Side-chain changes in a minibinder against a bacterial cupin protein

The site on this bacterial cupin domain-containing protein posed a problem of mixed chemistry. Aromatic and aliphatic side chains lay among histidines and charged groups, so a binder had to cover nonpolar surface without stranding polar atoms away from hydrogen-bond partners. All structures and binding effects described here were predicted by computation, and none was measured.

Target sequence: MKILAEAAQETPVVTPEGAERRVLSYGPGLMLVEFTFKPGIVAPMHSHPHEQVGYIVSGALELTMDGHGTTRLGAGGSYYVPPGTMHGVTILEPTVLVDAFTPVRDDFLG

Starting binder, 83 residues: NPEVRRLIRQILRELRRFRRLRRLEKAVRGDKAKAYAINKQMNAIRERILRLLRRLQRAASPSERPRVRRFRRAVLYEVVPLI

Predicted structure:
Amino acid sequence: MKILAEAAQETPVVTPEGAERRVLSYGPGLMLVEFTFKPGIVAPMHSHPHEQVGYIVSGALELTMDGHGTTRLGAGGSYYVPPGTMHGVTILEPTVLVDAFTPVRDDFLG
Amino acid sequence: NPEVRRLIRQILRELRRFRRLRRLEKAVRGDKAKAYAINKQMNAIRERILRLLRRLQRAASPSERPRVRRFRRAVLYEVVPLI
Repeated sequence: MKILAEAAQETPVVTPEGAERRVLSYGPGLMLVEFTFKPGIVAPMHSHPHEQVGYIVSGALELTMDGHGTTRLGAGGSYYVPPGTMHGVTILEPTVLVDAFTPVRDDFLG
Repeated sequence: NPEVRRLIRQILRELRRFRRLRRLEKAVRGDKAKAYAINKQMNAIRERILRLLRRLQRAASPSERPRVRRFRRAVLYEVVPLI
């Protein structure tokens, strides 16, 4: 687990899609992650068993989610992804967002 | 360890299929129904790989754990969804 984190001190993982992922603080039941995106990055539709809430610190994206269509969200926007729900995003502007996952995303830990 | 070798082979087979589907998904962009169907298949393969990786971690002997950890990290890099 990691009790404290500062995003500026974390070395990001550059994902295959070109995003920067910074795992911040976490325990067994909750994980906070910061993502930084260049415009045009696409996270294809996928699902995971974790519940997820997100908050857009800056920028804009389109979120597509089964049962809810496609919605454009900007800074201050927030979303909830239920367990097992197919979702994806397209990044419209340079974007910073944070996601919280429960339980911990072990697949983000290396 | 025969179980570790078997699991590694299974994971590599699934990863090859995942890579083929990823190429196909990129090629059919613009047809949302086709891309979605492929994304569902990729999602199913990812979940199988994640389960196999957990089994692999449990099966590894202490001497195998560093190699298994490195293998897991490389596989996750390729298959873990962005968000």

Each trial altered the best design so far, called the parent sequence, and was compared with it.

Trial 1 combined R22N, N39F, Y77I and V80F. Binder R22 had no stable contact, N39 touched target M45, Y77 lay on T15 and P16 while hydrogen-bonding to the V14 backbone, and V80 met D107 and F108. The set was expected to reduce affinity greatly. No reliable binding pose emerged, so the loss could not be traced to one change.

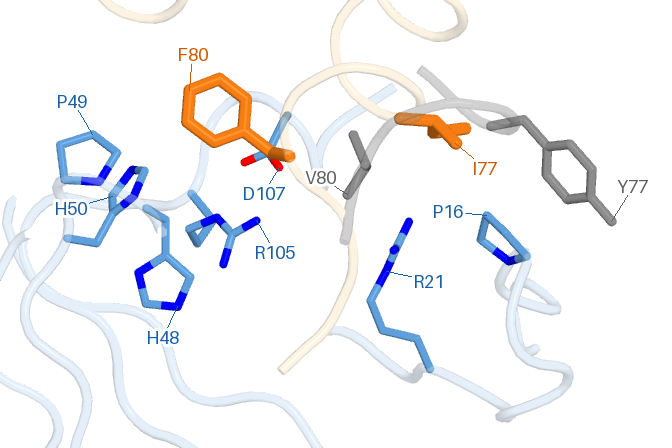
Binder changes V80F and Y77I near target P16, H48, R105 and D107, with old side chains gray, new ones orange and target residues blue. These views use one predicted model apiece and draw its polar contacts as dashes; the text goes by what most predictions agree on, which may be fewer bonds.

Trial 2 introduced Y36N, R72V, V80W and I83H. Binder Y36 had rested on target M45, D66 and M86, with a hydrogen bond to D66. R72 had bonded to the target's D106 backbone, V80 had touched D107 and F108, and the I83 backbone had bonded to H46, H48 and R105. A large reduction in affinity was expected. The binder could not be placed with confidence, which left the cause open.

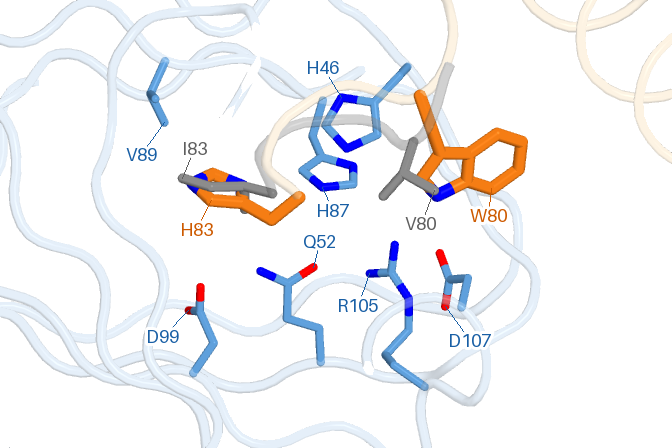
Binder changes I83H and V80W with target H46, Q52, H87 and D107.

Trial 3 made N43Q, L76D, Y77M and I83Y. Binder N43 had touched target H46 and hydrogen-bonded to S47, L76 had leaned on D107, Y77 had spanned V14 to P16, and I83 had supplied its backbone bonds. These changes were expected to reduce affinity. Q43 kept the same partners, but D76 only grazed target D107 and M77 touched only V13. Y83 reached target Y79, H87, V89, L97 and D99, with backbone bonds to H48 and Q52. Repulsion between aspartates and loss of the ring at 77 may have outweighed these new contacts.

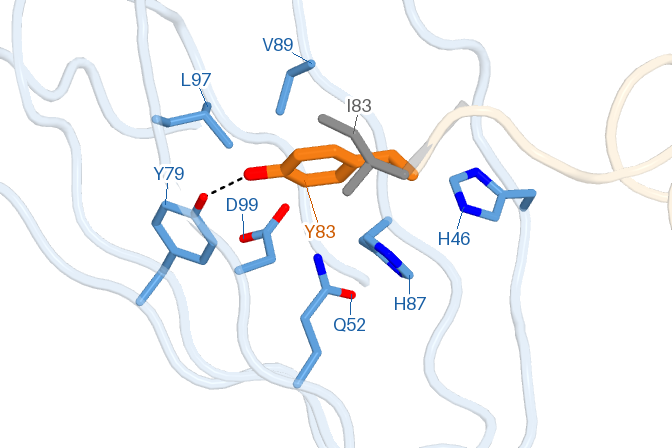
Binder change I83Y among target Q52, Y79, H87, V89, L97 and D99.

Trial 4 tested R22F, R73N, P81F and I83Q. Binder R22 had lacked a regular partner, R73 had bonded to the target's G110 backbone, P81 had sat against H46, and I83 had bonded to H46, H48 and R105. The combination was expected to reduce affinity sharply, and the complex was too uncertain to show why.

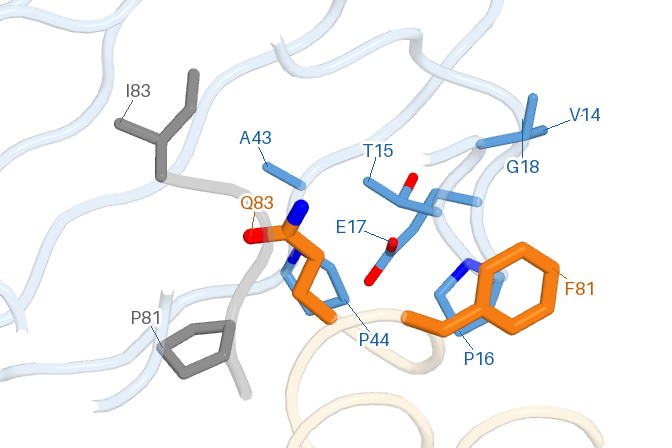
Binder changes I83Q and P81F, overlaid on the parent's pose, near target T15, P16, E17 and A43.

Trial 5 made N43Q alone, in the second helix, where asparagine had contacted target H46 and S47. The change was expected to enhance affinity and entered the parent sequence. Glutamine retained the hydrogen bonds to the S47 backbone and side chain and also reached M86. Its extra methylene probably added packing without sacrificing the amide's interactions.

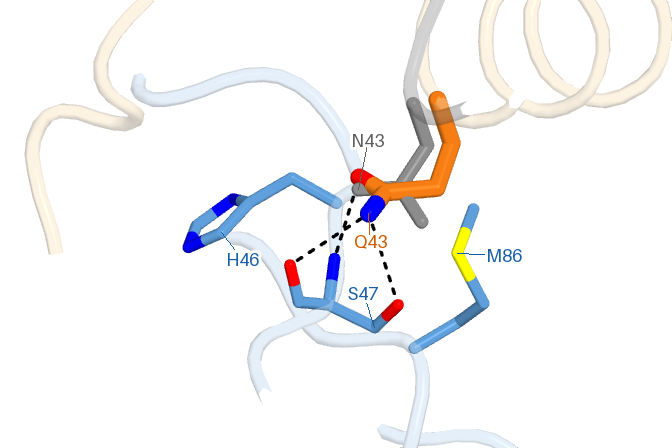
Binder change N43Q beside target H46, S47 and M86.

Trial 6 combined N39I, Q43N, R72N and L82Y. Binder N39 had touched target M45, Q43 had engaged H46, S47 and M86, and R72 had brushed D106 and L109. L82 had occupied a pocket formed by target T15, E17, A19, F35, F37 and A43. Expected affinity was greatly reduced, and no dependable pose was found. Tyrosine may have been too large for the pocket, although the trial also undid the preceding gain.

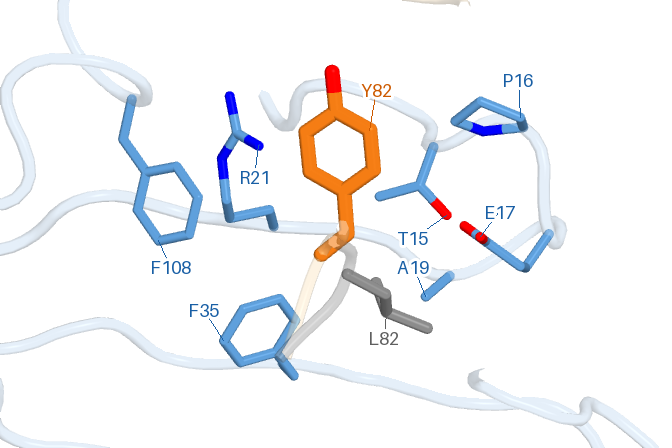
Binder change L82Y with target T15, E17, A19 and F35.

Trial 7 changed a single first-helix residue, E25L, where glutamate had lain against target P44. This was expected to reduce affinity markedly. Leucine scarcely reached P44, binder R29 left target V42, and the P81 backbone lost its bond to R105, although binder R72 gained one to the L109 backbone. The glutamate may have helped to position neighboring parts of the binder, a role that a more hydrophobic residue need not fill.

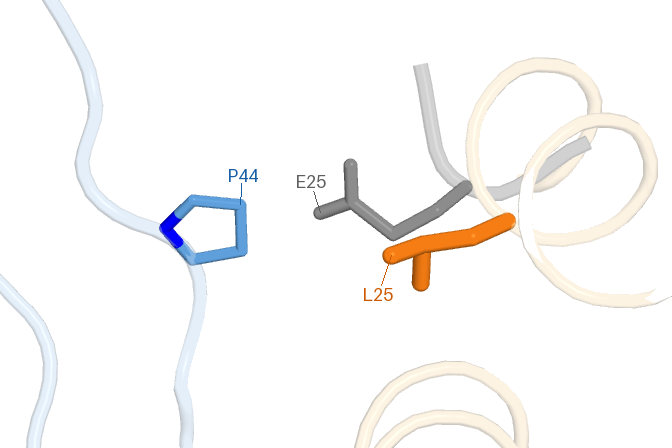
Binder change E25L next to target P44.

Trial 8 introduced E25V, R29E, Q43L and I83N. Binder E25 and R29 had touched target P44 and V42, Q43 had bonded to S47, and I83 had met F35 while its backbone bonded to H48 and R105. A large reduction in affinity was expected. V25 and E29 made no lasting contact, and L43 touched only H48. N83 hydrogen-bonded to target D99 and, through its backbone, to H46, H48 and H87, but binder Y36 lost its bond to D66. Gains at the tail apparently could not offset losses elsewhere.

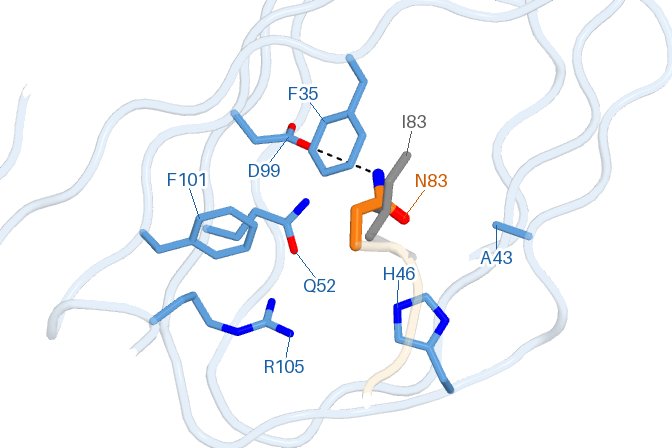
Binder change I83N with target F35, H46, Q52, D99 and R105.

Trial 9 made P2S, N39A, V80A and I83T. Binder P2 had no stable contact, N39 touched target M45, V80 touched D107 and F108, and I83 engaged F35, H48 and R105. Together the changes were expected to enhance affinity, and all four were carried forward. S2 remained free, A39 kept M45, and A80 kept only D107. T83 still met F35, with backbone bonds now to H48 and H87. Smaller side chains may have eased the fit, but no single change could be credited.

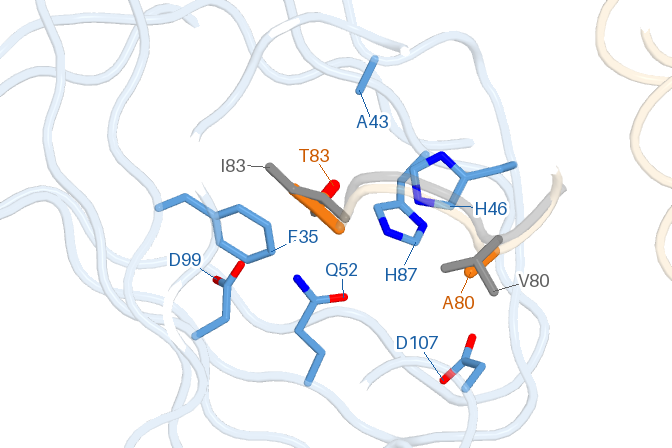
Binder changes I83T and V80A near target F35, H87 and D107.

Trial 10 tested E25V, A39Q, P81Y and L82M. Binder E25 and A39 had touched target P44 and M45, P81 had engaged H46, H48 and R105, and L82 had sat in its pocket. The set was expected to reduce affinity substantially. Q39 held M45, but V25 lost P44, Y81 retained only H46, and M82 touched just E17 and A43. Poorer seating of the tail and the loss of E25 were both plausible causes.

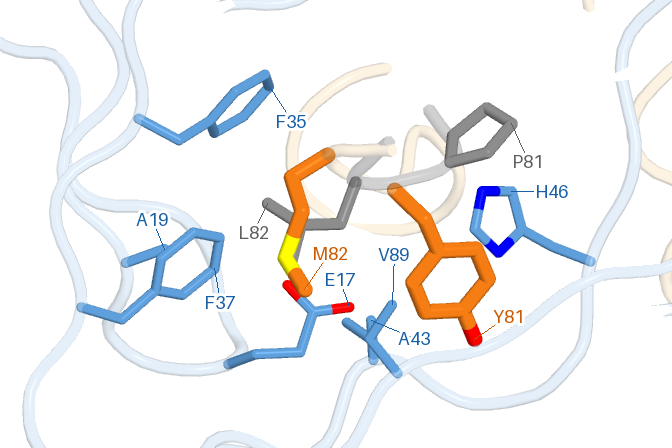
Binder changes L82M and P81Y with target E17, F35, A43 and H46.

Trial 11 combined R19L, I45V, L50Y and L82V. Of the old residues, only L82 had made consistent contact, with target T15, E17, A19, F35 and A43. The variant was expected to enhance affinity and became the parent sequence. L19 and V45 stayed off the interface, whereas Y50 rested against target D107 and hydrogen-bonded to it. V82 kept the pocket contacts, adding F37 and a backbone bond to H46. Elsewhere, binder R22 reached target P16 and A80 reached F108. The tyrosine's reach and the valine's compactness probably contributed, though neither was tested alone.

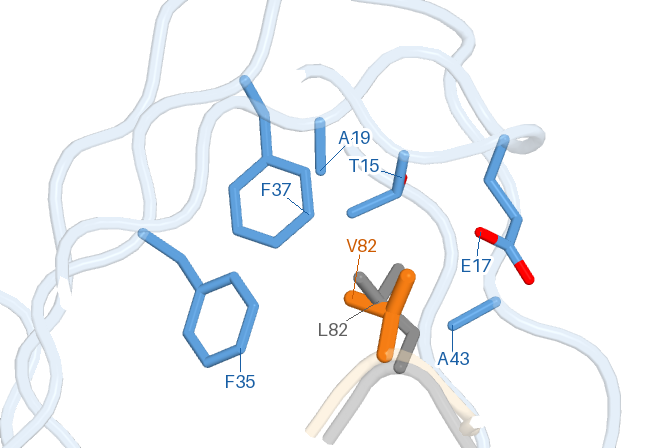
Binder change L82V among target T15, E17, A19, F35, F37 and A43.

Trial 12 made Y77F, removing the hydroxyl from a ring that had covered target V13, T15 and P16 and bonded to the V14 backbone. Affinity was expected to stay about the same, and the parent sequence was retained. F77 lost the bond and the T15 contact but stayed on V13 and P16, suggesting that the ring mattered more than its hydroxyl.

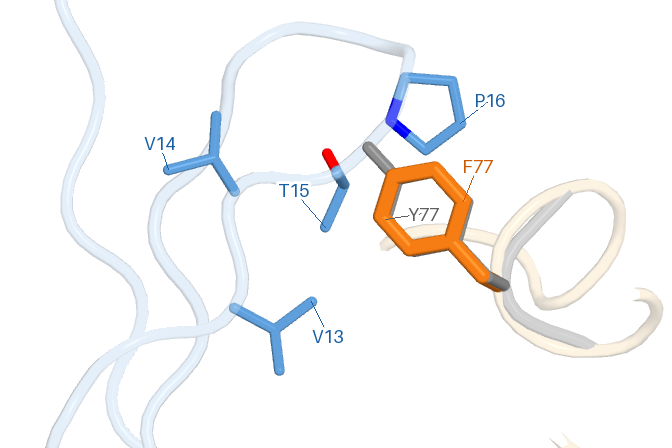
Binder change Y77F against target V13, V14, T15 and P16.

Trial 13 introduced E3A at a first-helix position with no stable target partner. It was expected to leave affinity essentially unchanged and was not adopted. Alanine made no regular contact either, consistent with a position outside the interface.

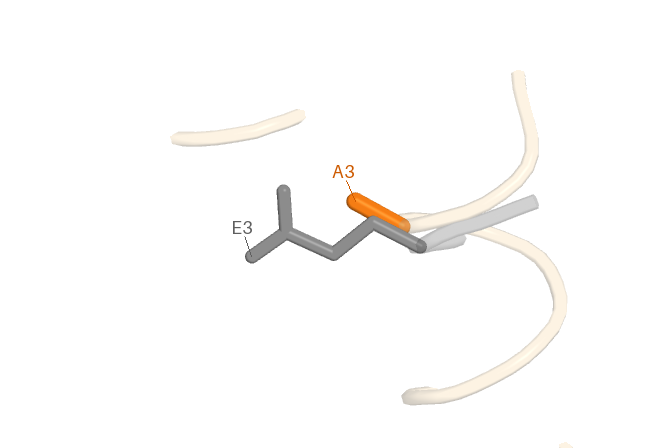
Binder change E3A, with no target residue near enough to be drawn.

Trial 14 tested T83Q, where threonine had touched target F35 and made backbone bonds to H48, Q52 and H87. Little change in affinity was expected, so T83 stayed. Glutamine kept F35, reached V89 and bonded to D99, while its backbone bonded to H48 and R105. Binder P81 lost its bond to target R105 and V82 lost A19, so gains and losses may have cancelled.

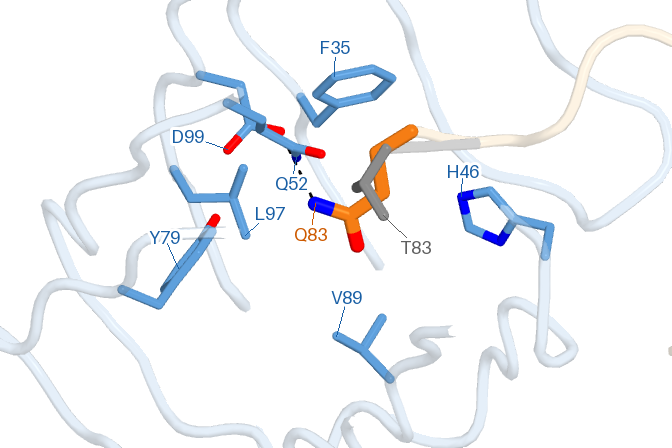
Binder change T83Q with target F35, Q52, V89 and D99.

Trial 15 made R29A, Y77Q, P81A and V82L. Binder R29 had touched target V42, Y77 had covered V13 to P16, P81 had engaged H46 and R105, and V82 had filled the pocket. The changes were expected to reduce affinity greatly. A81 preserved the proline's contacts, but A29 lost V42, Q77 kept only the V14 bond, and L82 gave up F37 and the H46 bond. Lost packing at several positions was the likely cost.

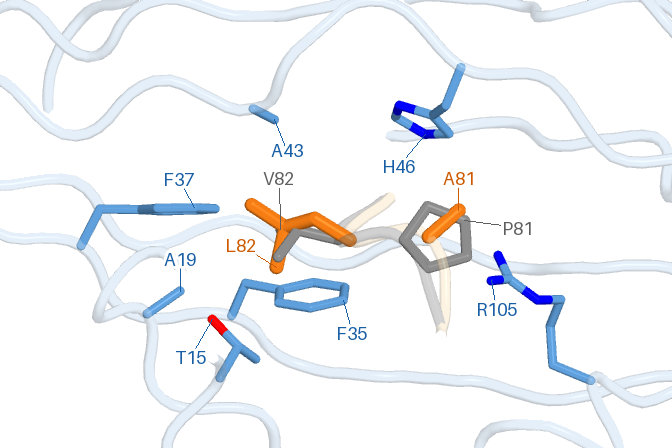
Binder changes V82L and P81A near target F35, F37, H46 and R105.

Trial 16 combined R29Y, E47L, Y50A and E78V. Binder R29 had met target V42 and Y50 had bonded to D107, while E47 and E78 had only skimmed S47 and P16. A steep reduction in affinity was expected. Y29, L47 and A50 had no persistent contacts, V78 still skimmed P16, and binder Q43 lost H46 and its bond to the S47 side chain. Removing the contacts with V42 and D107 may have loosened the wider interface.

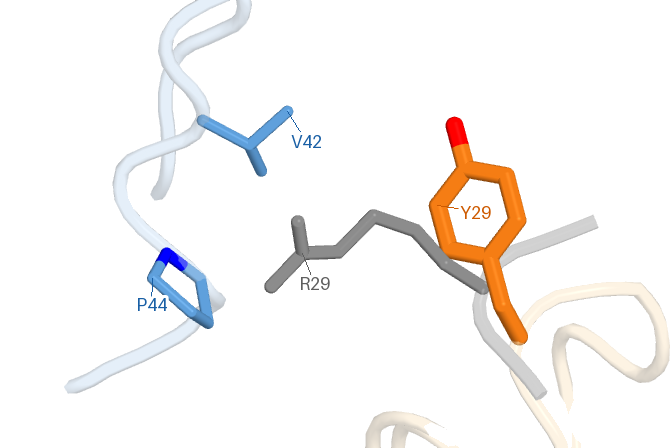
Binder change R29Y beside target V42 and P44.

Trial 17 introduced K40W, L76H, E78G and P81Y. Binder K40 and E78 had lightly touched target M86 and P16, L76 had rested on D107, and P81 had engaged H46 and R105. This set was expected to reduce affinity severely. No trustworthy pose was obtained, so contacts could not explain the result.

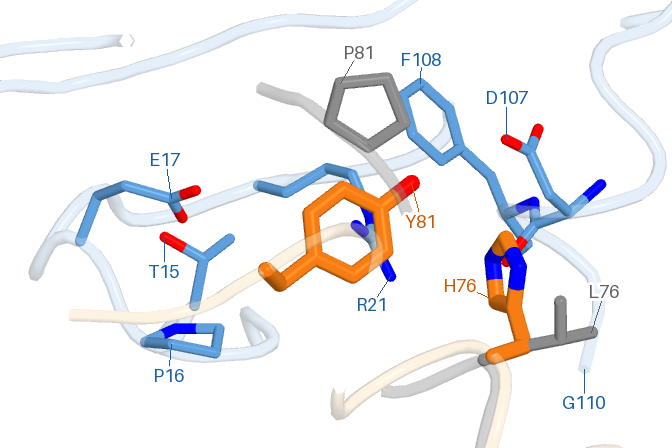
Binder changes P81Y and L76H, overlaid on the parent's pose, near target P16, E17, D107 and F108.

The best design was that of trial 11, which carried P2S, R19L, N39A, N43Q, I45V, L50Y, V80A, L82V and I83T. Together these changes were expected to enhance affinity greatly over the starting binder, and the interface was predicted with confidence.

Final sequence: NSEVRRLIRQILRELRRFLRLRRLEKAVRGDKAKAYAIAKQMQAVRERIYRLLRRLQRAASPSERPRVRRFRRAVLYEVAPVT

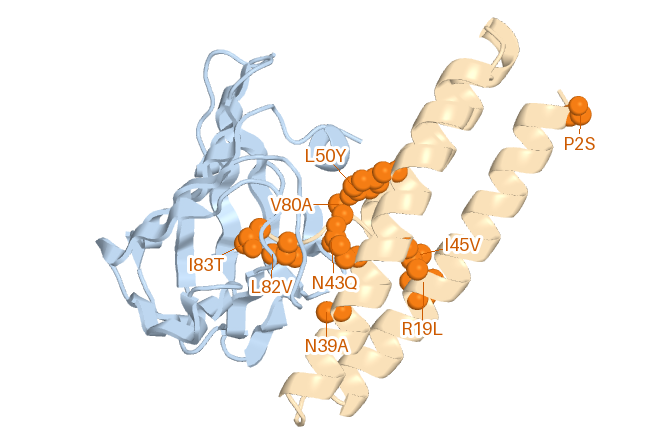
The final complex, with the target pale blue, the binder pale orange and side chains that differ from the start as orange spheres.

Overall, the predictions favored a compact binder tail, with A80 on target D107 and F108, P81 on H46, and a small branched hydrophobic residue at 82 in the pocket lined by F35 and F37. Threonine or glutamine served at 83, and the tail's backbone supplied hydrogen bonds to the target's histidines. Along the helices they favored glutamine at 43 for target S47 and M86, tyrosine at 50 for D107, and an aromatic ring at 77 over V13 and P16. The best design also kept binder Y36 on target D66, R29 on V42 and L76 on D107, although none was tested alone.

The clearest change to avoid was a hydrophobic replacement of binder E25, beside target P44. Aromatic residues at 80 to 82, nonaromatic residues at 77 and an aspartate at 76 also accompanied lower predicted affinity, but always alongside other changes, so their individual effects remained uncertain.